Interviewer: The target is a flavodoxin-like domain-containing protein from Streptomycetaceae.

Target sequence: MTSVLVGYATAHGSTRSIAERIAARLSDGGLRAVTRPLEALTAADLDAYDAYVIGSAVHDMAWLPEARRFTDAHGAALARHPLWIFSVGMADAVPGPRDRVAALEERKITGKFVERLHPRGRRLFSGVIAPEHLTVPGRLKMKAMGIRYGDYRDWDAVDAWAAEITAALGSAEAA

Starting minibinder sequence: MSLRRLIFELRMIARYRRLRRELRRALASPDNSPAARRRRRRVVREFRAFAFRALNIMADSLFPPRR

Structure prediction before any mutation:
Amino acid sequence: MTSVLVGYATAHGSTRSIAERIAARLSDGGLRAVTRPLEALTAADLDAYDAYVIGSAVHDMAWLPEARRFTDAHGAALARHPLWIFSVGMADAVPGPRDRVAALEERKITGKFVERLHPRGRRLFSGVIAPEHLTVPGRLKMKAMGIRYGDYRDWDAVDAWAAEITAALGSAEAA
Amino acid sequence: MSLRRLIFELRMIARYRRLRRELRRALASPDNSPAARRRRRRVVREFRAFAFRALNIMADSLFPPRR
């Protein structure tokens, strides 16, 4: 049975919830999937699974510091295995219809380090924006910009991506 | 957060609000000519690109520091 580690770095829990949903859908697809926070992983963990899905929340157009440290320390090991990456930001809180802008900005977030890791796929999701996650100045900035709090997670998009990963790992096994 | 960072973020918010006003004006226009439709698509694209960057840049200062 193909095993998958879904690793995450989260600020407030929404990235963890997305990682957990991905793992659940991979398991529904017949894979053995587990979730772990990136800071809890050791070098041994990077040889213990057949494939990896790694993701992080985005602050200041970058993955969280612990996620960046993880990819710096373990990039070679990650590159030896089937790898998918995801980022969790606030793109869907932006007014207006969906377009290709989010995909272009995602490449800016993960650019050079993604090309070093050779992922088979990458995706940008949106998380949860809640007032208890923010400082008082942060809440004032959100109000000034007219950005509404809410759950912007798109579970259909998350599930579809997990199905793509399952299919890709099933195709490799059949070959 | 430094004073320079605060000023930078206030300027980003001001620009965001200006671009949002331009977007609202463009969407409210009754002109459906091909030129008007192209202008609206450009204004939407510009606003969304800036808004995405502004939100993700300010995310570091919106949340408590991490350890």
């Amino acid at each position: 049975m193909t095993s998958v580690l879904v690793g995450y770095a989260t600020a407030h829990g929404s990235t963890r919830s997305i990682a957990e949903r991905i793992a659940a859908r991979l398991s529904d697809g017949g894979l053995r999937a587990v979730t772990r926070p990136l800071e809890a992983l050791t070098a041994a963990d990077l040889d213990a699974y057949d494939a990896y899905v790694i993701g992080s929340a985005v602050h200041d157009m970058a993955w969280l510091p612990e996620a960046r440290r993880f990819t710096d320390a373990h990039g070679a090991a990650l590159a030896r295995h089937p790898l998918w990456i995801f980022s969790v930001g606030m793109a869907d809180a932006v007014p207006g219809p969906r377009d290709r802008v989010a995909a272009l900005e995602e490449r800016k977030i993960t650019g050079k380090f993604v090309e070093r890791l050779h992922p088979r796929g990458r995706r940008l999701f949106s998380g949860v924006i809640a007032p208890e996650h923010l400082t008082v100045p942060g809440r004032l900035k959100m109000k000034a910009m007219g950005i509404r709090y809410g759950d912007y997670r798109d579970w259909d998009a998350v599930d579809a991506w997990a199905a793509e990963i399952t299919a890709a790992l099933g195709s490799a096994e059949a070959a | 957060m430094s004073l320079r960072r605060l000023i930078f973020e206030l300027r980003m918010i001001a620009r965001y609000r200006r671009l949002r006003r331009e977007l609202r004006r463009a969407l409210a226009s009754p002109d459906n000519s091909p030129a008007a439709r192209r202008r609206r698509r450009r204004v939407v694209r510009e606003f969304r690109a800036f808004a995405f960057r502004a939100l993700n840049i300010m995310a570091d200062s919106l949340f408590p520091p991490r350890r």

Designer: Every structure and binding outcome here is a prediction, with no measurement behind it.

Interviewer: The first step makes two substitutions in the binder, E9P/F63E. What happens?

Designer: The pair is strongly disfavored by the calculation, so the starting design remains the parent sequence. E9, in the first helix, forms a salt bridge with target K141, while F63, in the tail loop, rests against target H12, H59, H133 and L134. The variant cannot be placed reliably on the target. Proline may disrupt the helix, and glutamate puts a charge where an aromatic ring fitted, but their effects cannot be separated.

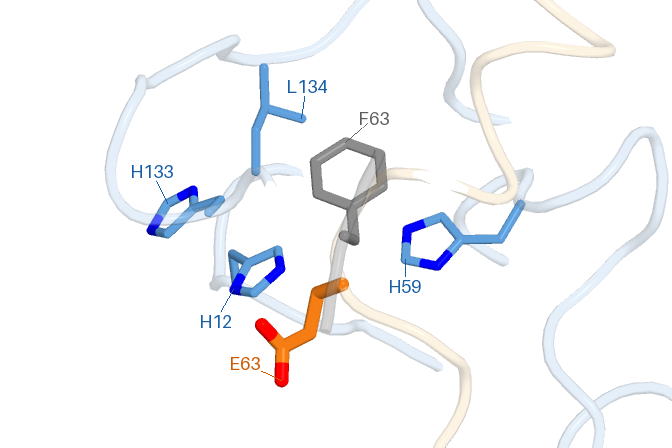
F63E beside target H12, H59, H133 and L134, with the old side chain in gray, the new one in orange and target residues in blue. The close-ups each come from a single predicted structure, whose polar contacts are dashed; a bond that most other predictions lack is treated as absent in the text.

Interviewer: What about E9M/F63L at the same positions?

Designer: That design is far less likely to bind, by the model, and again its placement is uncertain. Methionine suits a helix and leucine stays hydrophobic, so helix breaking and a misplaced charge cannot explain both results. The binder probably needs the salt bridge to target K141, the ring at position 63, or both.

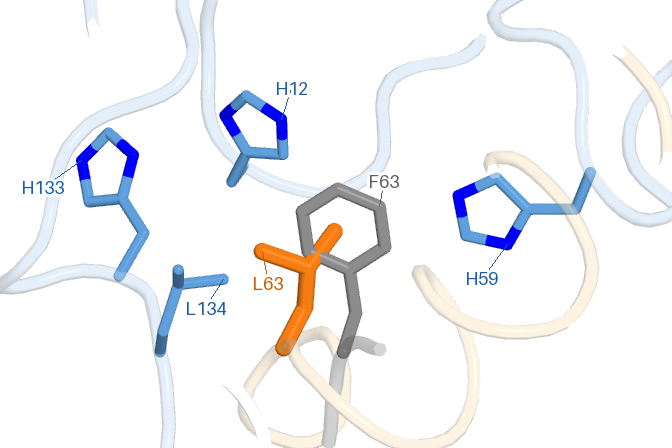
F63L with target H12, H59, H133 and L134.

Interviewer: How does M58W fare?

Designer: The calculation disfavors it. Binder M58, in the second helix, lies against target M145. With tryptophan there is no dependable bound arrangement to inspect, so I can only infer that a large, rigid ring fits poorly where a flexible chain sat.

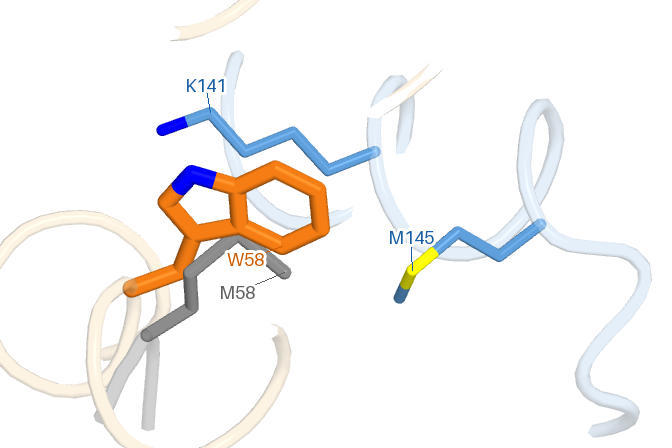
M58W near target K141 and M145.

Interviewer: And V44N, earlier in that helix?

Designer: It is favored by the calculation and becomes the parent sequence. Valine simply leans on target P97. Asparagine keeps that contact, reaches target G96, and hydrogen bonds to the P97 backbone and to D99, although binder R48 stops packing against target V94. This target loop offers polar partners that an amide can use and valine cannot, which plausibly explains the gain.

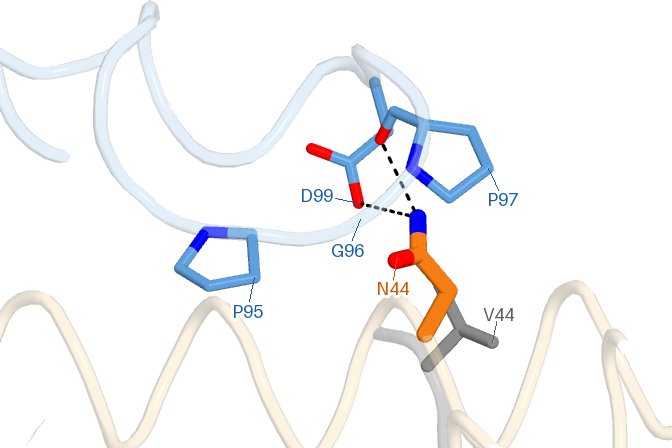
V44N with target P95, G96, P97 and D99.

Interviewer: What does R66A do in the tail?

Designer: The predicted outcome is about the same, and the parent sequence keeps arginine. R66 touches target L64 and forms a salt bridge with target E66, whereas alanine contacts target P65. That salt bridge appears dispensable, perhaps because charges near a chain end are easily surrounded by water.

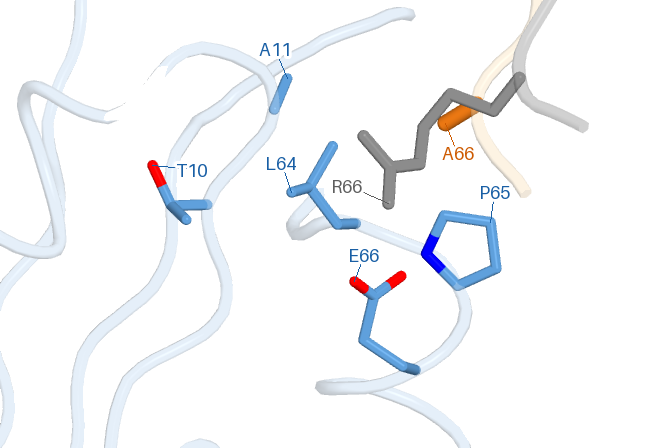
R66A with target T10, A11, L64, P65 and E66.

Interviewer: The next step is N44V/F50H. How does it compare?

Designer: By the model, it is less likely to bind. Valine retains contact with target P97 but gives up the hydrogen bonds of asparagine. Binder L27 also loses target P97, and binder R48 loses its salt bridge with target D99. Neither residue at position 50 engages the target consistently. The contacts point toward position 44, though F50H could affect the binder's own fold.

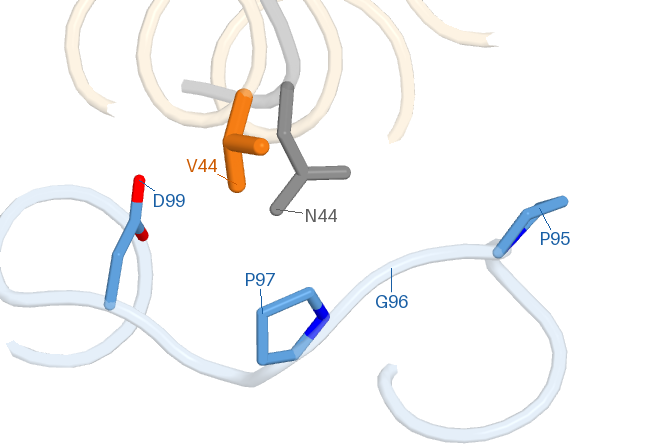
N44V beside target P95, G96, P97 and D99.

Interviewer: What comes of L23Y, in the first helix?

Designer: It is disfavored by the calculation. Leucine and tyrosine both only graze target P95 and G96, and the differences appear nearby: binder L27 and N44 lose their contacts with target P97, including the hydrogen bond from N44. The larger ring may nudge this part of the binder off the loop.

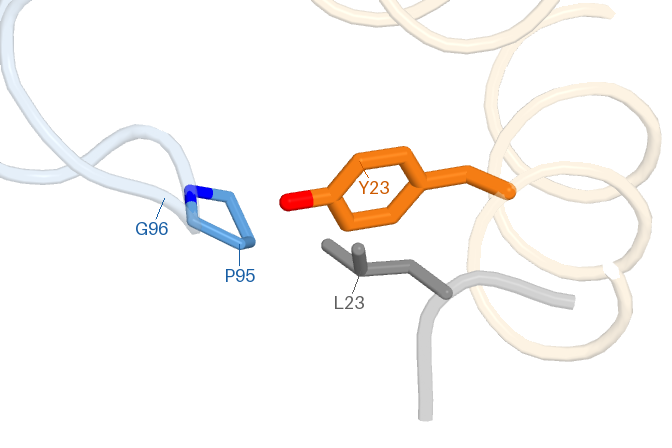
L23Y near target P95 and G96.

Interviewer: And the pair M58V/S61Y?

Designer: The model makes that variant less likely to bind. M58 lies against target K141 and M145, which the shorter valine hardly reaches. S61 hydrogen bonds to target K141 and, through its backbone, to T135, while tyrosine finds no lasting partner. Binder L62 also loses a hydrogen bond to T135, and contacts shift around binder L27 and R48. Either substitution could be responsible, and neither is kept.

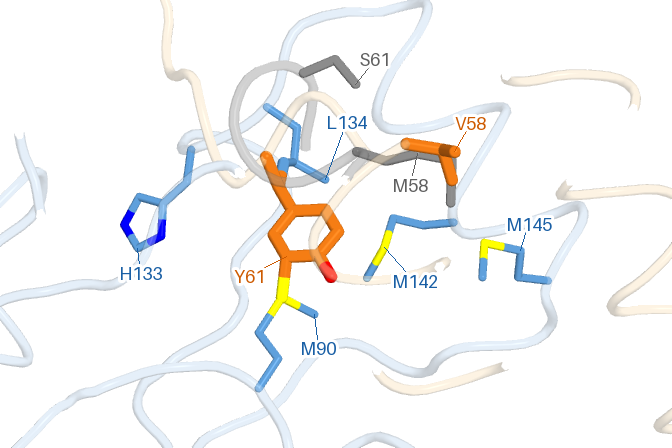
S61Y and M58V, with the old binder laid onto the new pose, near target M90, H133, L134, M142 and M145.

Interviewer: How about S61T/P64K?

Designer: This design is more likely to bind, by the model, and both substitutions join N44 in the parent sequence. Threonine preserves serine's hydrogen bonds to target T135 and K141. At position 64, proline rests on target L134 and T135. Lysine extends that contact to target E132 and H133, hydrogen bonds to the backbones of both, and bonds to target H12 through its own backbone. Elsewhere, binder R48 gains target A91 and V94, binder A49 gains E105, and binder F52 loses A91.

Unlike proline, lysine has a backbone NH to donate, which may help the tail pair with the target despite the nearby positive charge of target R139. Since the substitutions arrive together, neither can take the credit alone.

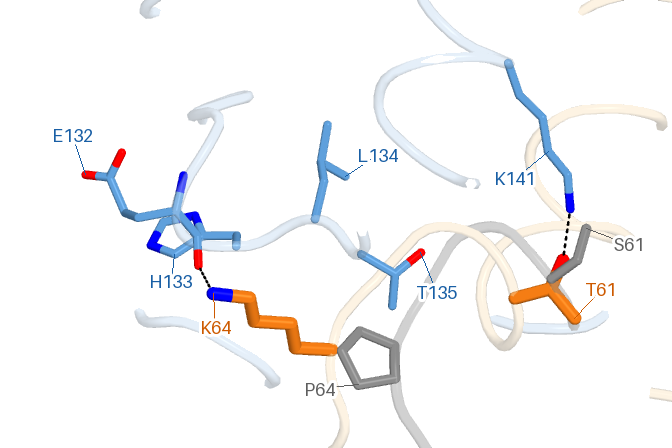
P64K and S61T with target E132, H133, L134, T135 and K141.

Interviewer: What happens with N44V alone in this parent sequence?

Designer: The calculation disfavors the reversion. Valine still touches target P97, but the hydrogen bonds to its backbone and to target D99 disappear. Binder R20 and F52 also lose target P95 and A102, respectively. This isolates position 44 and supports the idea that its polar contacts matter.

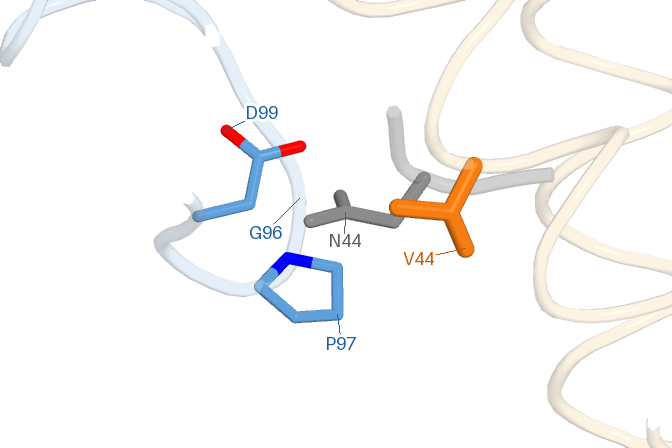
N44V with target G96, P97 and D99.

Interviewer: And N44M/F63M?

Designer: Binding becomes much less likely, by the model. M44 makes none of asparagine's hydrogen bonds and only brushes target P95. M63 keeps target H12 and L134 and picks up H59, but lacks phenylalanine's contacts with M90 and H133. Both ends of the interface change at once, so the cost cannot be divided. Still, every variant replacing F63 has fared very badly, always alongside another substitution, which suggests that a flat ring suits this histidine-rich patch.

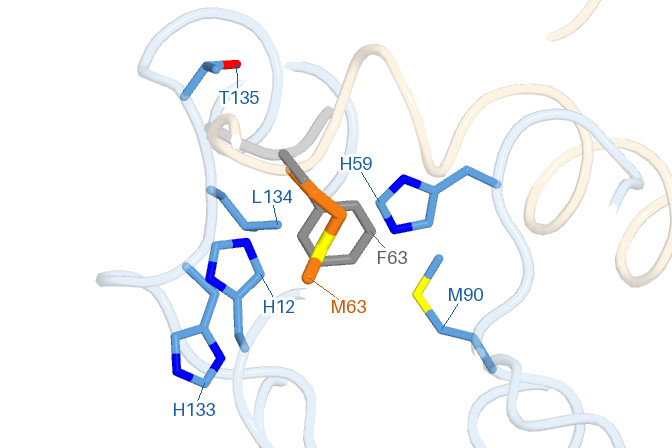
F63M among target H12, H59, M90, H133, L134 and T135.

Interviewer: How does L23Y fare with T61 and K64 present?

Designer: It is again disfavored by the calculation. Tyrosine skims target P97 as well as the P95 and G96 that leucine grazes, without settling against them. Binder L27 loses P97 once more, and binder R20 loses P95. In both backgrounds, extra bulk here seems to disturb the neighbors' hold on the loop.

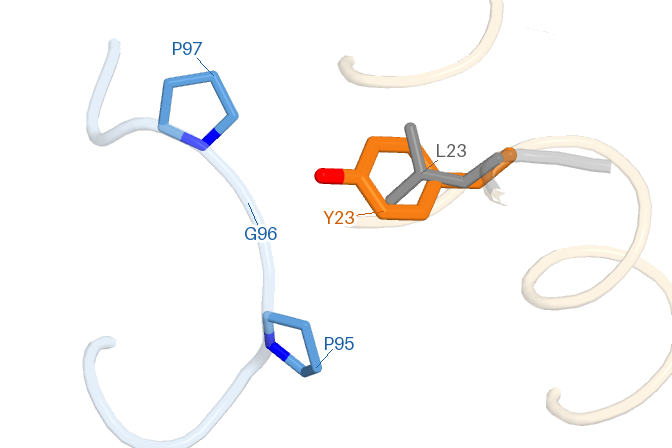
L23Y beside target P95, G96 and P97.

Interviewer: R41D reverses a charge in the second helix. What is the result?

Designer: The calculation is essentially indifferent, and R41 stays. Neither arginine nor aspartate makes a persistent contact with the target, consistent with a position outside the interface where charge matters little.

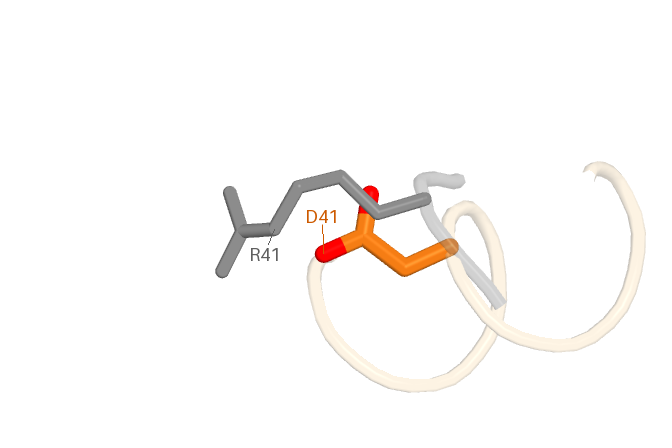
R41D, with no target residue close enough to be drawn.

Interviewer: What about R48H?

Designer: It is about as likely to bind, by the model, and is not carried forward. R48 hydrogen bonds to the target backbone at A91 and from V94 through P97, and forms a salt bridge with D99. Histidine keeps the P97 bond and rests against V94 and D99, while binder N44 loses its bond to D99. New contacts from binder R45 to target D99 and binder A49 to target V101 may compensate, but the contacts alone would suggest a loss.

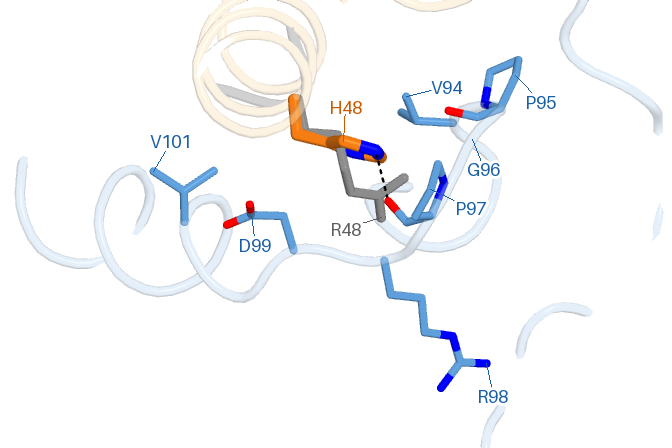
R48H with target V94 through D99 and V101.

Interviewer: What does T61A do?

Designer: That substitution is disfavored by the calculation. Threonine hydrogen bonds to target K141 and, through its backbone, to T135, whereas alanine scarcely meets either. Serine makes the same bonds and tyrosine does not, so a small side chain bearing a hydroxyl seems to suit this spot.

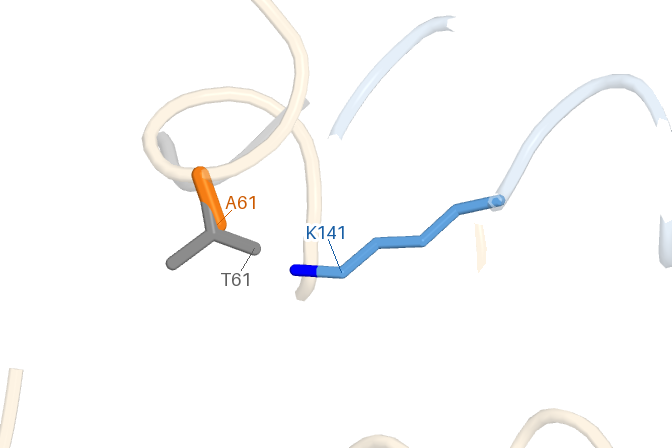
T61A beside target K141.

Interviewer: And R48K?

Designer: The prediction hardly moves, and the parent sequence is unchanged. Lysine lies against target V94, G96 and V101 and hydrogen bonds to the backbone of G96 and P97, without arginine's other backbone bonds or its salt bridge to D99. Together with histidine, it suggests that a residue rich in contacts can still be replaceable.

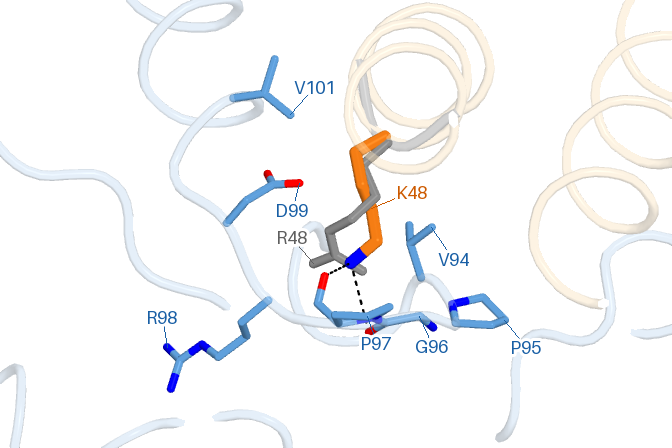
R48K with target V94 through D99 and V101.

Interviewer: Which design comes out best overall?

Designer: The one carrying V44N/S61T/P64K. By the model, it is far more likely to bind than the starting design, and its interface is predicted with confidence.

Final sequence: MSLRRLIFELRMIARYRRLRRELRRALASPDNSPAARRRRRRVNREFRAFAFRALNIMADTLFKPRR

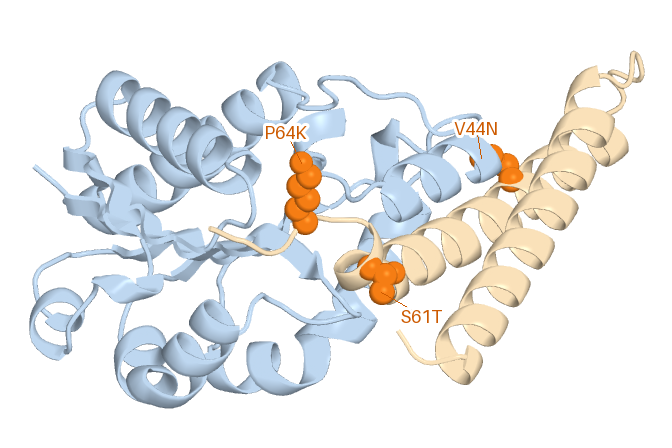
The whole final complex, with the target in pale blue, the binder in pale orange and the side chains of V44N, S61T and P64K as orange spheres.

Interviewer: What does this target want from a binder?

Designer: The predictions favor hydrogen bonding at both ends of the interface. Single substitutions give the clearest support to asparagine at binder position 44, facing target P97 and D99, and to a small hydroxyl side chain at 61, facing target K141. Paired substitutions favor T61 with K64, which lies along target E132 to T135. They also argue for keeping the aromatic F63 against target H12, H133 and L134, and possibly the acidic E9 opposite target K141.

Between the ends, binder M58 supplies flexible hydrophobic contact with target M145. Binder F52 and L55 cover hydrophobic surface around target I109 and I147, though no step tests them.

The predictions discourage tyrosine at binder position 23, valine at 44, tryptophan at 58 and alanine at 61, as well as M58V/S61Y and the pairs that replace F63. They leave more freedom at 41, 48 and 66, where the substitutions tried make little difference.